# Reading the interface between a minibinder and a TonB domain protein

The target is a TonB C-terminal domain-containing protein from a Nitrospirota bacterium.

Target sequence: MAYKSIALFTATIFISLSMITYSPAMADEEKEEHKSAGTLFFEAFQEQDEKAMKELIKTRANDFPPEVIEMVRYAMNPDVAPEEAKYIFSVAGLIAKMFGDETGDQRLLQAVSVNYGNFLKSRDTSILQPEVVDKTKKEITDLGTGNWRVNVFKMGPDGGLIVEIDVRESSGASSFETPKINLKESRKVVQIVKANLPKVKKGKITWSSMGVGLKTVFIE

Starting minibinder: MENKEEIKKILKKKAKELVKLFDKAIDEFFKLLKSNGSSKSAIILMSLIIKFYPGMRKFYRKVLKELS

The predicted pose of the binder on its target:
């Protein structure tokens, strides 16, 4: 919820720069007394009021770490567009930098920086080139002889590969027999991933059927 | 006759360049934060990031989509 307000600020600034000067009425009047520390910080930032920004961090210091953590959590969501996530990370980074400078506690900035590095790995298309991913998915499904479907193939928030394989029951076999994934099959899948994606340093490959976990293996 | 197509190609190229510039600005911002750069320098660079690139990039993407 709070992060849609930041995206709205971006759109408002863009409109003002591109088409018309935004009126003073752009302020959210219904939330004046209940504005979050992050909202107040951005209002001071828009006016380039560094003293107000520092004062907010000093007087409301306990409010900023939770808001920065929530901004990072939002930006790490794979459904958030990469450019929006990068924007949110930069906002979180500015708050965390000033928080560290004013309080002496650098742990928040370190956390934002580490998570930004992991975000970049999770979204790096040079590691997961579409044509290579498609080839890898096909090799995996061919190994499963038509009973496997790769439902997830992406970099996770920790920078590790996530692969989720749905195992379909054989239409001519017992409908209640649980499929098994033998060691040779799982090792071959790991080999396929490593051969096609040598830049992947770690990963988690999971087989499931009807939402029930069957097997998990790790890369590294 | 196909002046619209040429203008559309130019706008798409410019939009891609703006996205790359935005990405570079973000990377430089985090380099600054890691180097113990001053808060003042971070505020200035973030001011450029907030004011110019995310909104302009979203706007150019929408315009190019509507021109397609």
């Amino acid at each position: 919820m709070a992060y849609k307000s930041i995206a709205l600020f971006t759109a408002t600034i863009f409109i003002s720069l591109s088409m018309i000067t935004y009126s003073p009425a752009m302020a959210d009047e219904e939330k004046e007394e209940h504005k979050s520390a992050g909202t107040l910080f951005f209002e001071a930032f828009q006016e380039q009021d560094e003293k107000a920004m520092k004062e907010l961090i000093k007087t409301r210091a306990n409010d900023f770490p939770p808001e920065v953590i929530e901004m990072v959590r939002y930006a790490m969501n794979p459904d958030v567009a990469p450019e929006e996530a990068k924007y949110i990370f930069s906002v979180a980074g500015l708050i965390a930098k000033m928080f560290g400078d004013e309080t002496g506690d650098q742990r928040l900035l370190q956390a934002v920086s580490v998570n930004y590095g992991n975000f970049l790995k999770s979204r790096d298309t040079s590691i997961l080139q579409p044509e290579v991913v498609d080839k890898t998915k096909k090799e995996i499904t061919d190994l499963g002889t038509g009973n496997w479907r790769v439902n997830v193939f992406k970099m996770g928030p920790d920078g590790g590969l996530i692969v989720e394989i749905d195992v379909r029951e054989s239409s001519g076999a017992s409908s209640f027999e649980t499929p098994k994934i033998n060691l040779k099959e799982s090792r071959k899948v790991v080999q396929i991933v490593k051969a096609n994606l040598p830049k992947v340093k770690k990963g988690k490959i999971t087989w499931s059927s009807m939402g029930v976990g069957l097997k998990t293996v790790f890369i590294e | 006759m196909e002046n619209k197509e040429e203008i559309k190609k130019i706008l798409k190229k410019k939009a891609k360049e703006l996205v790359k510039l935005f990405d570079k600005a973000i990377d430089e911002f985090f380099k600054l934060l890691k180097s113990n750069g001053s808060s003042k320098s971070a505020i200035i660079l973030m001011s450029l990031i907030i004011k110019f690139y995310p909104g302009m990039r979203k706007f150019y993407r929408k315009v190019l989509k509507e021109l397609s």

All structures and effects on binding here are computed, reflecting how a structure prediction model judges the interface, and none is measured.

## The contact faces of the two helices

What happens with D27F/F29A/F30I/R57E, which mostly reshapes the binder's helix 1?

Prediction: Computed binding goes down sharply. In the starting design, binder Phe29 lies against target Ser90 and Leu94, while binder Phe30 meets target Phe89, Ser90, Val112 and Tyr116. That tyrosine also hydrogen-bonds to binder Asp27. The variant cannot be placed reliably. Losing both rings plausibly strips away hydrophobic packing, though no substitution is tested alone.

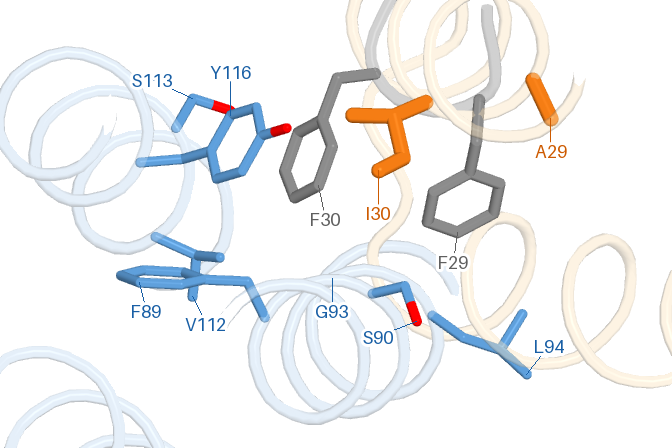
F30I and F29A overlaid on the earlier pose near target Phe89, Leu94 and Tyr116, with old side chains gray, new ones orange and target residues blue. Dashes in these pictures mark polar contacts in a single prediction; the description keeps to bonds found in a majority of the models.

How does I26L/F29W/F30Q/I43L, spanning both helices, compare with the start?

Prediction: This variant is expected to be a much weaker binder. Binder Ile43 originally nestles among target Phe45, Glu50, Met53 and Met98, and no dependable arrangement emerges afterwards. Leucine branches differently from isoleucine, tryptophan adds bulk and glutamine makes an aromatic position polar, so any of them could spoil the fit.

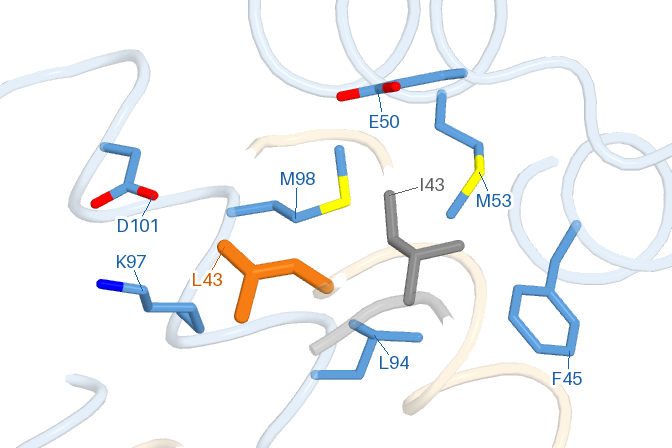
I43L on the earlier pose, among target Phe45, Glu50, Met53 and Met98.

What if I26E/I50W puts a charge on helix 1 and a large ring on helix 2?

Prediction: Predicted affinity is far lower. Binder Ile26 starts against target Lys86 and Tyr116, and binder Ile50 against target Phe42, Phe45 and Tyr87. The new contacts are uncertain. Glutamate may be costly to bury even beside a lysine, and tryptophan may be too large.

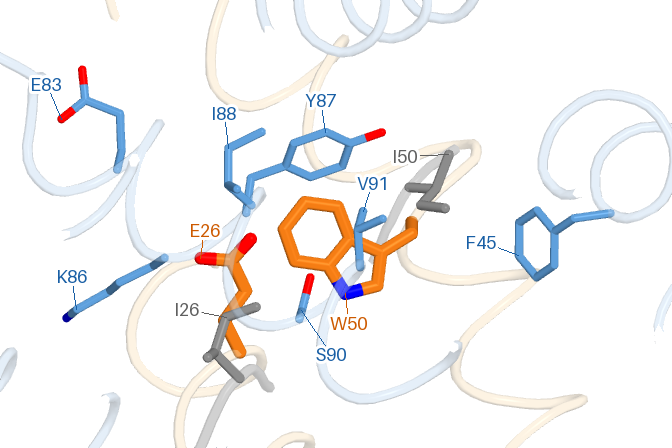
I50W and I26E superimposed on the earlier pose by target Phe45, Lys86 and Tyr87.

What does S39T/P54K do in helix 2?

Prediction: The modelled interaction gets much weaker. Binder Ser39 hydrogen-bonds to target Asp101, whereas binder Pro54 has no lasting partner. Threonine keeps the hydroxyl but adds a methyl group. With the variant's position unresolved, the contacts cannot say which substitution matters.

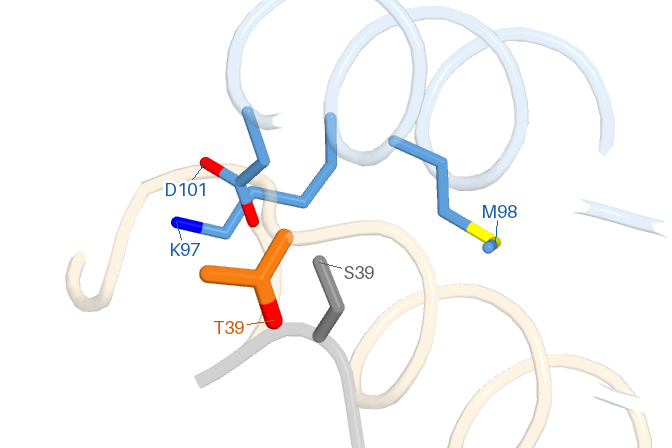
S39T set on the earlier pose beside target Lys97, Met98 and Asp101.

How does F22V/I26V/L33F/F59R fare, redistributing bulk along helix 1 and adding a charge to helix 2?

Prediction: The combination is predicted to be strongly deleterious. Binder Phe22 originally rests on target Glu83 and Tyr87, and binder Leu33 on target Gly93, Lys97 and Leu109. No convincing complex remains. The valines may leave gaps, while a ring at position 33 may crowd the close approach to the target's glycine.

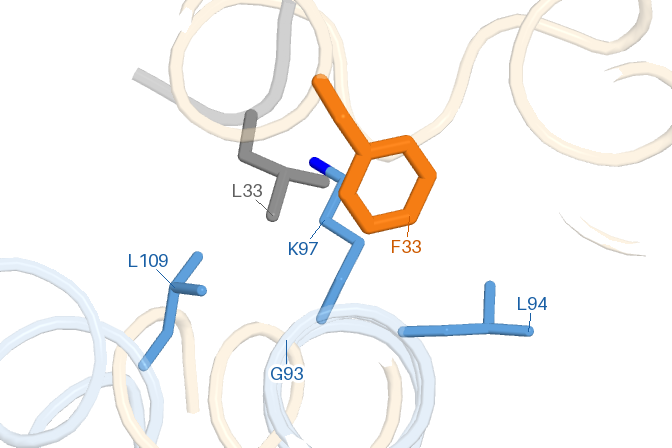
L33F overlaid on the earlier pose near target Gly93, Lys97 and Leu109.

## The margins of the interface

What follows from P54R/F59A, farther along helix 2?

Prediction: Computed binding drops steeply. Neither binder Pro54 nor Phe59 touches the target consistently, yet the variant has no reliable placement. The contacts do not explain this, although a change in the binder's own shape is possible.

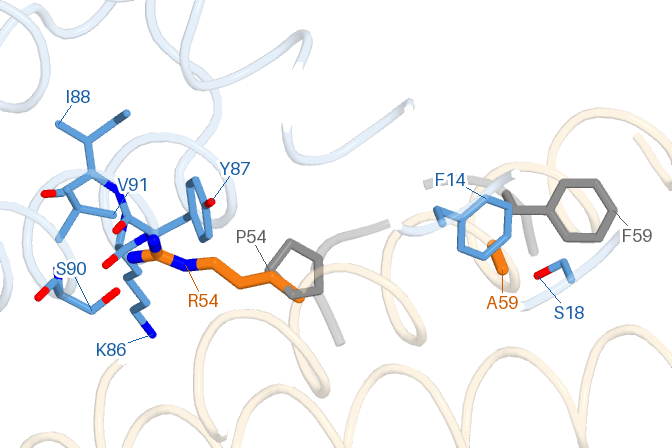
P54R and F59A on the earlier pose, with target Phe14, Ser18 and Tyr87.

And what of D23L/K34L/F52M/F59R, which trades two charges on helix 1 for leucines and replaces two rings on helix 2?

Prediction: A far weaker binder is expected, so the start remains the working design. Binder Asp23 forms a salt bridge with target Lys86, binder Lys34 grazes target Ser113, and the two rings lack regular partners. The variant's contacts are unresolved, but leucine cannot form that salt bridge, which may be part of the cost.

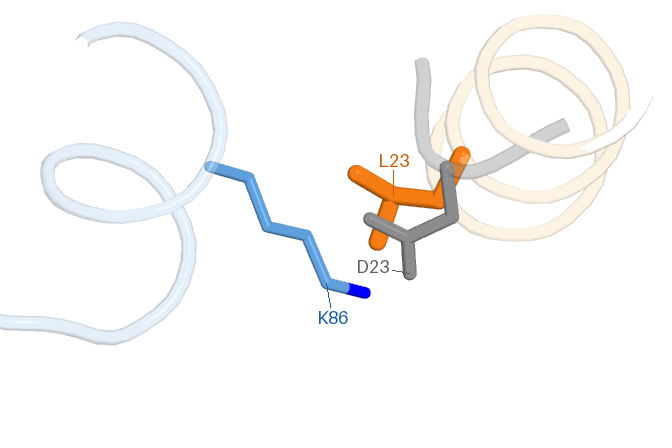
D23L placed on the earlier pose next to target Lys86.

## Around target Tyr87 and Lys86

What does K12E/I50T bring, with a charge reversal on helix 1 and a smaller, polar residue on helix 2?

Prediction: Predicted affinity is far higher, and this becomes the working design. Binder Thr50 keeps the isoleucine's contacts with target Phe45 and Tyr87 but gives up Phe42. A compact side chain with a hydroxyl may suit the space beside the tyrosine. Binder position 12 has no stable contact in either form, though its charge could still contribute.

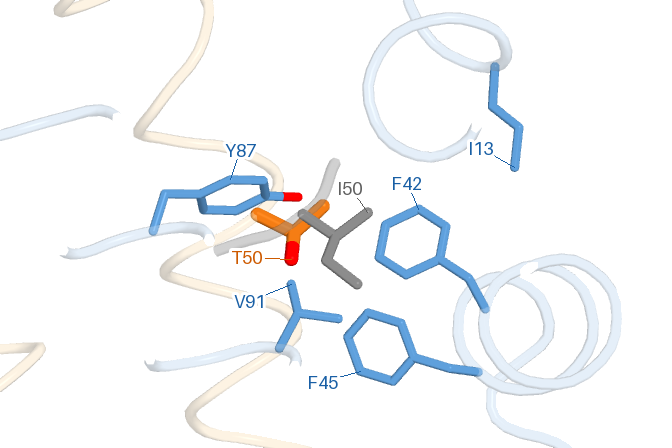
I50T among target Phe42, Phe45 and Tyr87.

How does the working design respond to D23N/I49L, one substitution in each helix?

Prediction: The modelled interaction gets weaker. Binder Asn23 still touches target Lys86, but a neutral hydrogen bond replaces the salt bridge. Binder Leu49 only brushes target Tyr87, where isoleucine sits snugly. Either loss could account for the decline.

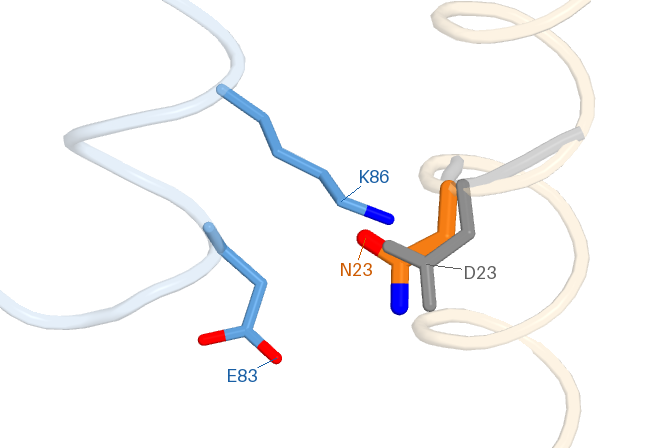
D23N beside target Glu83 and Lys86.

What about K8E/I44S/L45Q/I49V, which reverses another helix 1 charge and makes helix 2 less hydrophobic?

Prediction: Computed binding goes up, and all four substitutions are carried forward. Binder Val49 stays against target Tyr87, while the other three positions have no persistent contact before or after. The binder shifts, bringing its Phe29 onto target Gly93 and its Asn36 into a hydrogen bond with target Lys97. Meanwhile, binder Ile26 and Asp27 let go of target Tyr116. The gain may come from this resettling, and no single substitution can claim it.

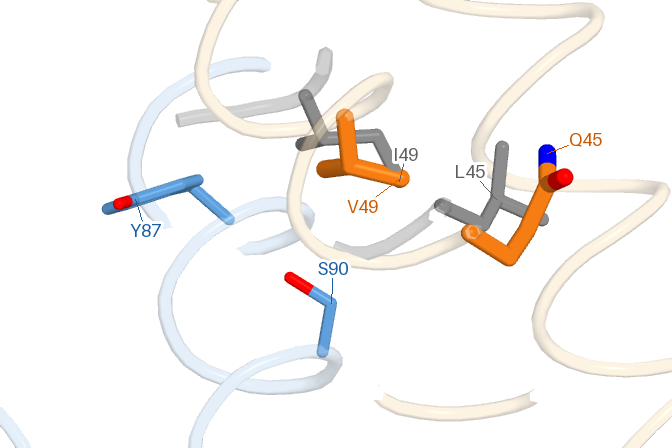
I49V and L45Q with target Tyr87 and Ser90.

Where does L33T/N36E/T50I/Y60Q lead, altering both helices and the loop between them?

Prediction: Predicted affinity is much lower. The binder adopts a different pose, in which its Thr33 misses target Gly93 and its Glu36 loses the hydrogen bond to target Lys97. In the working design, binder Thr50 hydrogen-bonds to target Tyr87. Ile50 makes a backbone hydrogen bond there and also reaches target Phe45, Ser90, Val91 and Leu94. Broader contact at one position evidently does not guarantee a better interface.

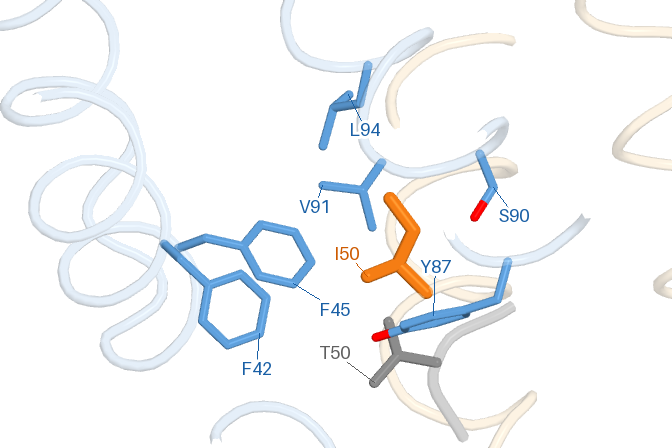
T50I surrounded by target Phe45, Tyr87, Val91 and Leu94.

## The loop and its flanking helices

What does S39T do alone, just after the loop?

Prediction: It is predicted to be highly deleterious. Binder Ser39 touches target Met98 and hydrogen-bonds to Asp101, whereas the threonine variant finds no trustworthy placement. The extra methyl group may disturb the start of helix 2 in this particular sequence.

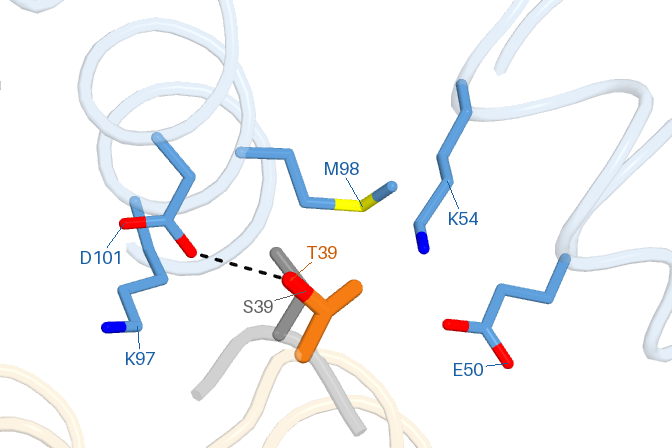
S39T near target Glu50, Met98 and Asp101.

What if F29S/F30V shrinks the neighbouring aromatic residues of helix 1?

Prediction: Computed binding falls a long way. Together, these binder rings cover target Phe89, Ser90, Gly93, Leu94 and Tyr116, and without them the complex is poorly defined. Serine and valine are probably too small to cover that surface. Here the loss belongs to the pair, though its division between them is unknown.

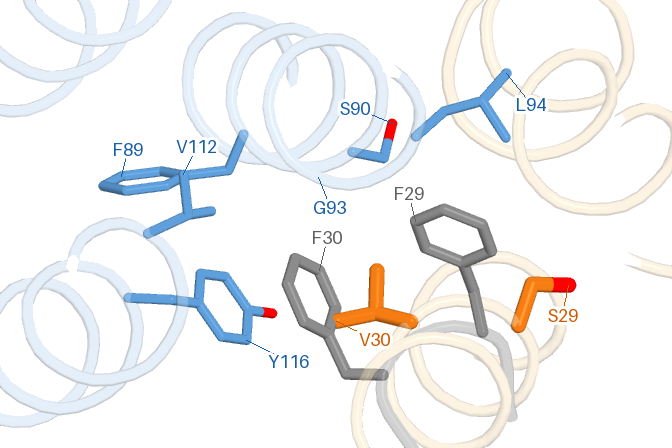
F30V and F29S overlaid on the earlier pose by target Phe89, Ser90, Leu94 and Tyr116.

How does F22L/I26V/T50R/Y60F fare, with two substitutions in each helix?

Prediction: The variant is expected to bind far more weakly. Binder Phe22 and Ile26 both lean on target Lys86, binder Thr50 hydrogen-bonds to target Tyr87, and binder Tyr60 has no regular partner. The new arrangement is uncertain. Smaller residues may loosen helix 1, and a long, charged arginine may not fit where threonine does.

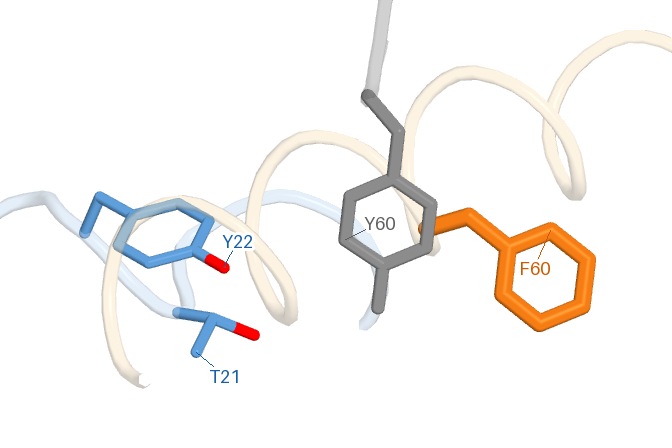
Y60F on the earlier pose, with target Thr21 and Tyr22.

What happens when helix 2 carries S39T/F59H?

Prediction: The pair is predicted to be about neutral, and the working design stays unchanged. Binder Thr39 keeps the serine's contacts with target Met98 and Asp101 and adds Glu50. Binder His59, unlike the phenylalanine, reaches target Phe9 and hydrogen-bonds to Thr12 as the pose shifts. Since S39T alone is costly, histidine appears to compensate, perhaps through these new contacts.

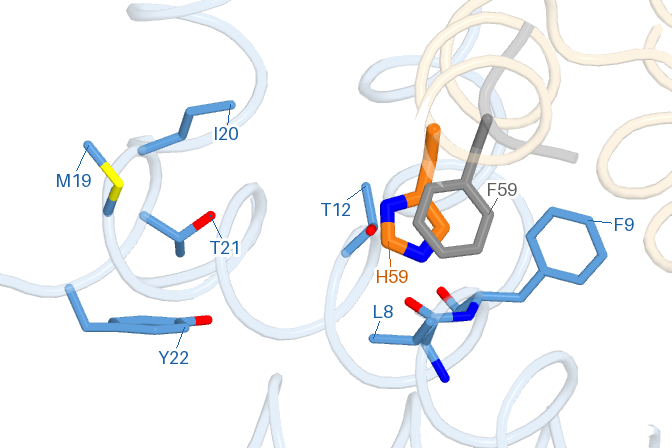
F59H beside target Phe9 and Thr12.

What is the effect of D23E/G37L/Y53N/M56Q, which includes the loop's glycine?

Prediction: The modelled interaction weakens greatly. In the working design, the backbone of binder Gly37 hydrogen-bonds to target Lys97, and binder Tyr53 lies against target Glu83, Glu84 and Tyr87. The variant has no well-defined position. Leucine may strain the turn, asparagine offers less surface than tyrosine, and the longer glutamate may misalign the salt bridge to target Lys86.

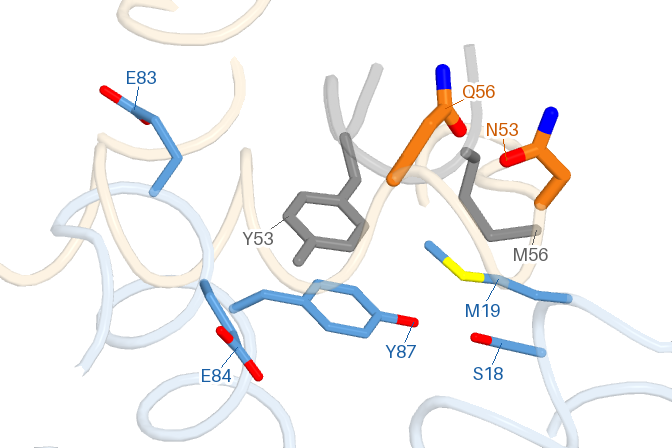
M56Q and Y53N superimposed on the earlier pose near target Glu83, Glu84 and Tyr87.

What difference does F30Y make, adding one hydroxyl to helix 1?

Prediction: Predicted affinity is sharply lower. Binder Phe30 sits against target Phe89, Ser90 and Tyr116, and the tyrosine variant cannot be positioned with confidence. An aromatic ring alone seems insufficient, perhaps because the hydroxyl lacks room or a hydrogen-bonding partner.

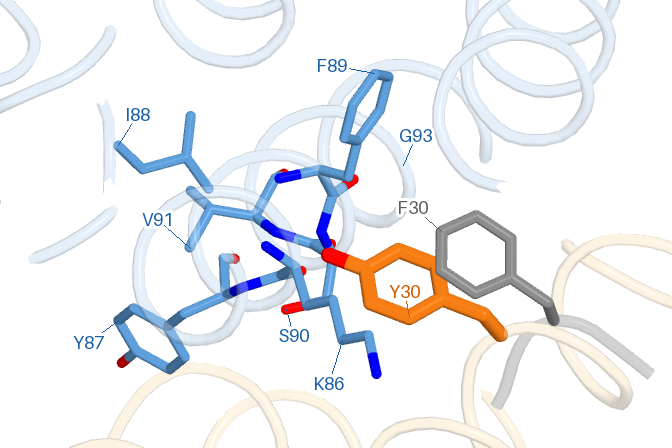
F30Y set on the earlier pose by target Phe89, Ser90 and Gly93.

And what does P54K do alone, in the middle of helix 2?

Prediction: It is predicted to be beneficial and is kept. Binder Lys54 only skims target Gln46, where proline has no consistent contact. As the pose shifts, binder Met56, Tyr60 and Val63 meet target Glu83, Ile13 and Thr10, respectively, while binder Tyr53 leaves Glu83. Removing proline may let the helix settle along the target. Context matters, however, since both S39T/P54K and P54R/F59A remove it from the starting design and fare badly.

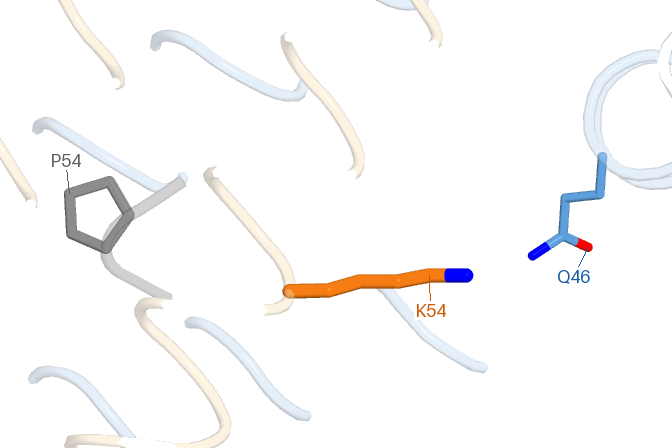
P54K near target Gln46, with the old binder laid onto the new pose.

## The interface as a whole

The best design overall carries K8E/K12E/I44S/L45Q/I49V/I50T/P54K. Its predicted affinity is far higher than that of the start, and its interface is modelled with confidence.

Final sequence: MENKEEIEKILEKKAKELVKLFDKAIDEFFKLLKSNGSSKSAISQMSLVTKFYKGMRKFYRKVLKELS

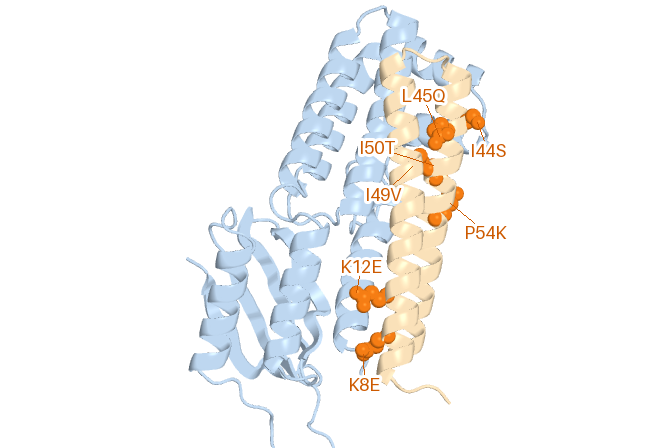
The final complex, with the target pale blue, the binder pale orange and side chains that differ from the start as orange spheres.

What, then, does this target want? On helix 1, the predictions favor a hydrophobic face of binder Phe22, Ile26, Phe29, Phe30 and Leu33 along the target helix from Glu83 to Lys97. Binder Asp23 adds a salt bridge to target Lys86. The evidence is most direct for phenylalanine at position 30, since the other positions change only in groups.

Around the turn, they favor keeping binder Gly37 and Ser39 for hydrogen bonds to target Lys97 and Asp101. In helix 2, hydrophobic Ile43 and the untested Met46 meet target Phe45, while the binder's compact Val49 and Thr50 and aromatic Tyr53 surround target Tyr87. Lysine is preferred to proline at binder position 54 in this design, where binder Tyr60, Val63, Leu64 and Leu67 lie along the target's largely hydrophobic stretch from Tyr3 to Leu17.

The predictions argue against shrinking the binder's Phe29 and Phe30 together, adding a hydroxyl at position 30 or introducing Thr39 alone. Less directly, they discourage bulky residues at position 50 and giving up the charge at position 23.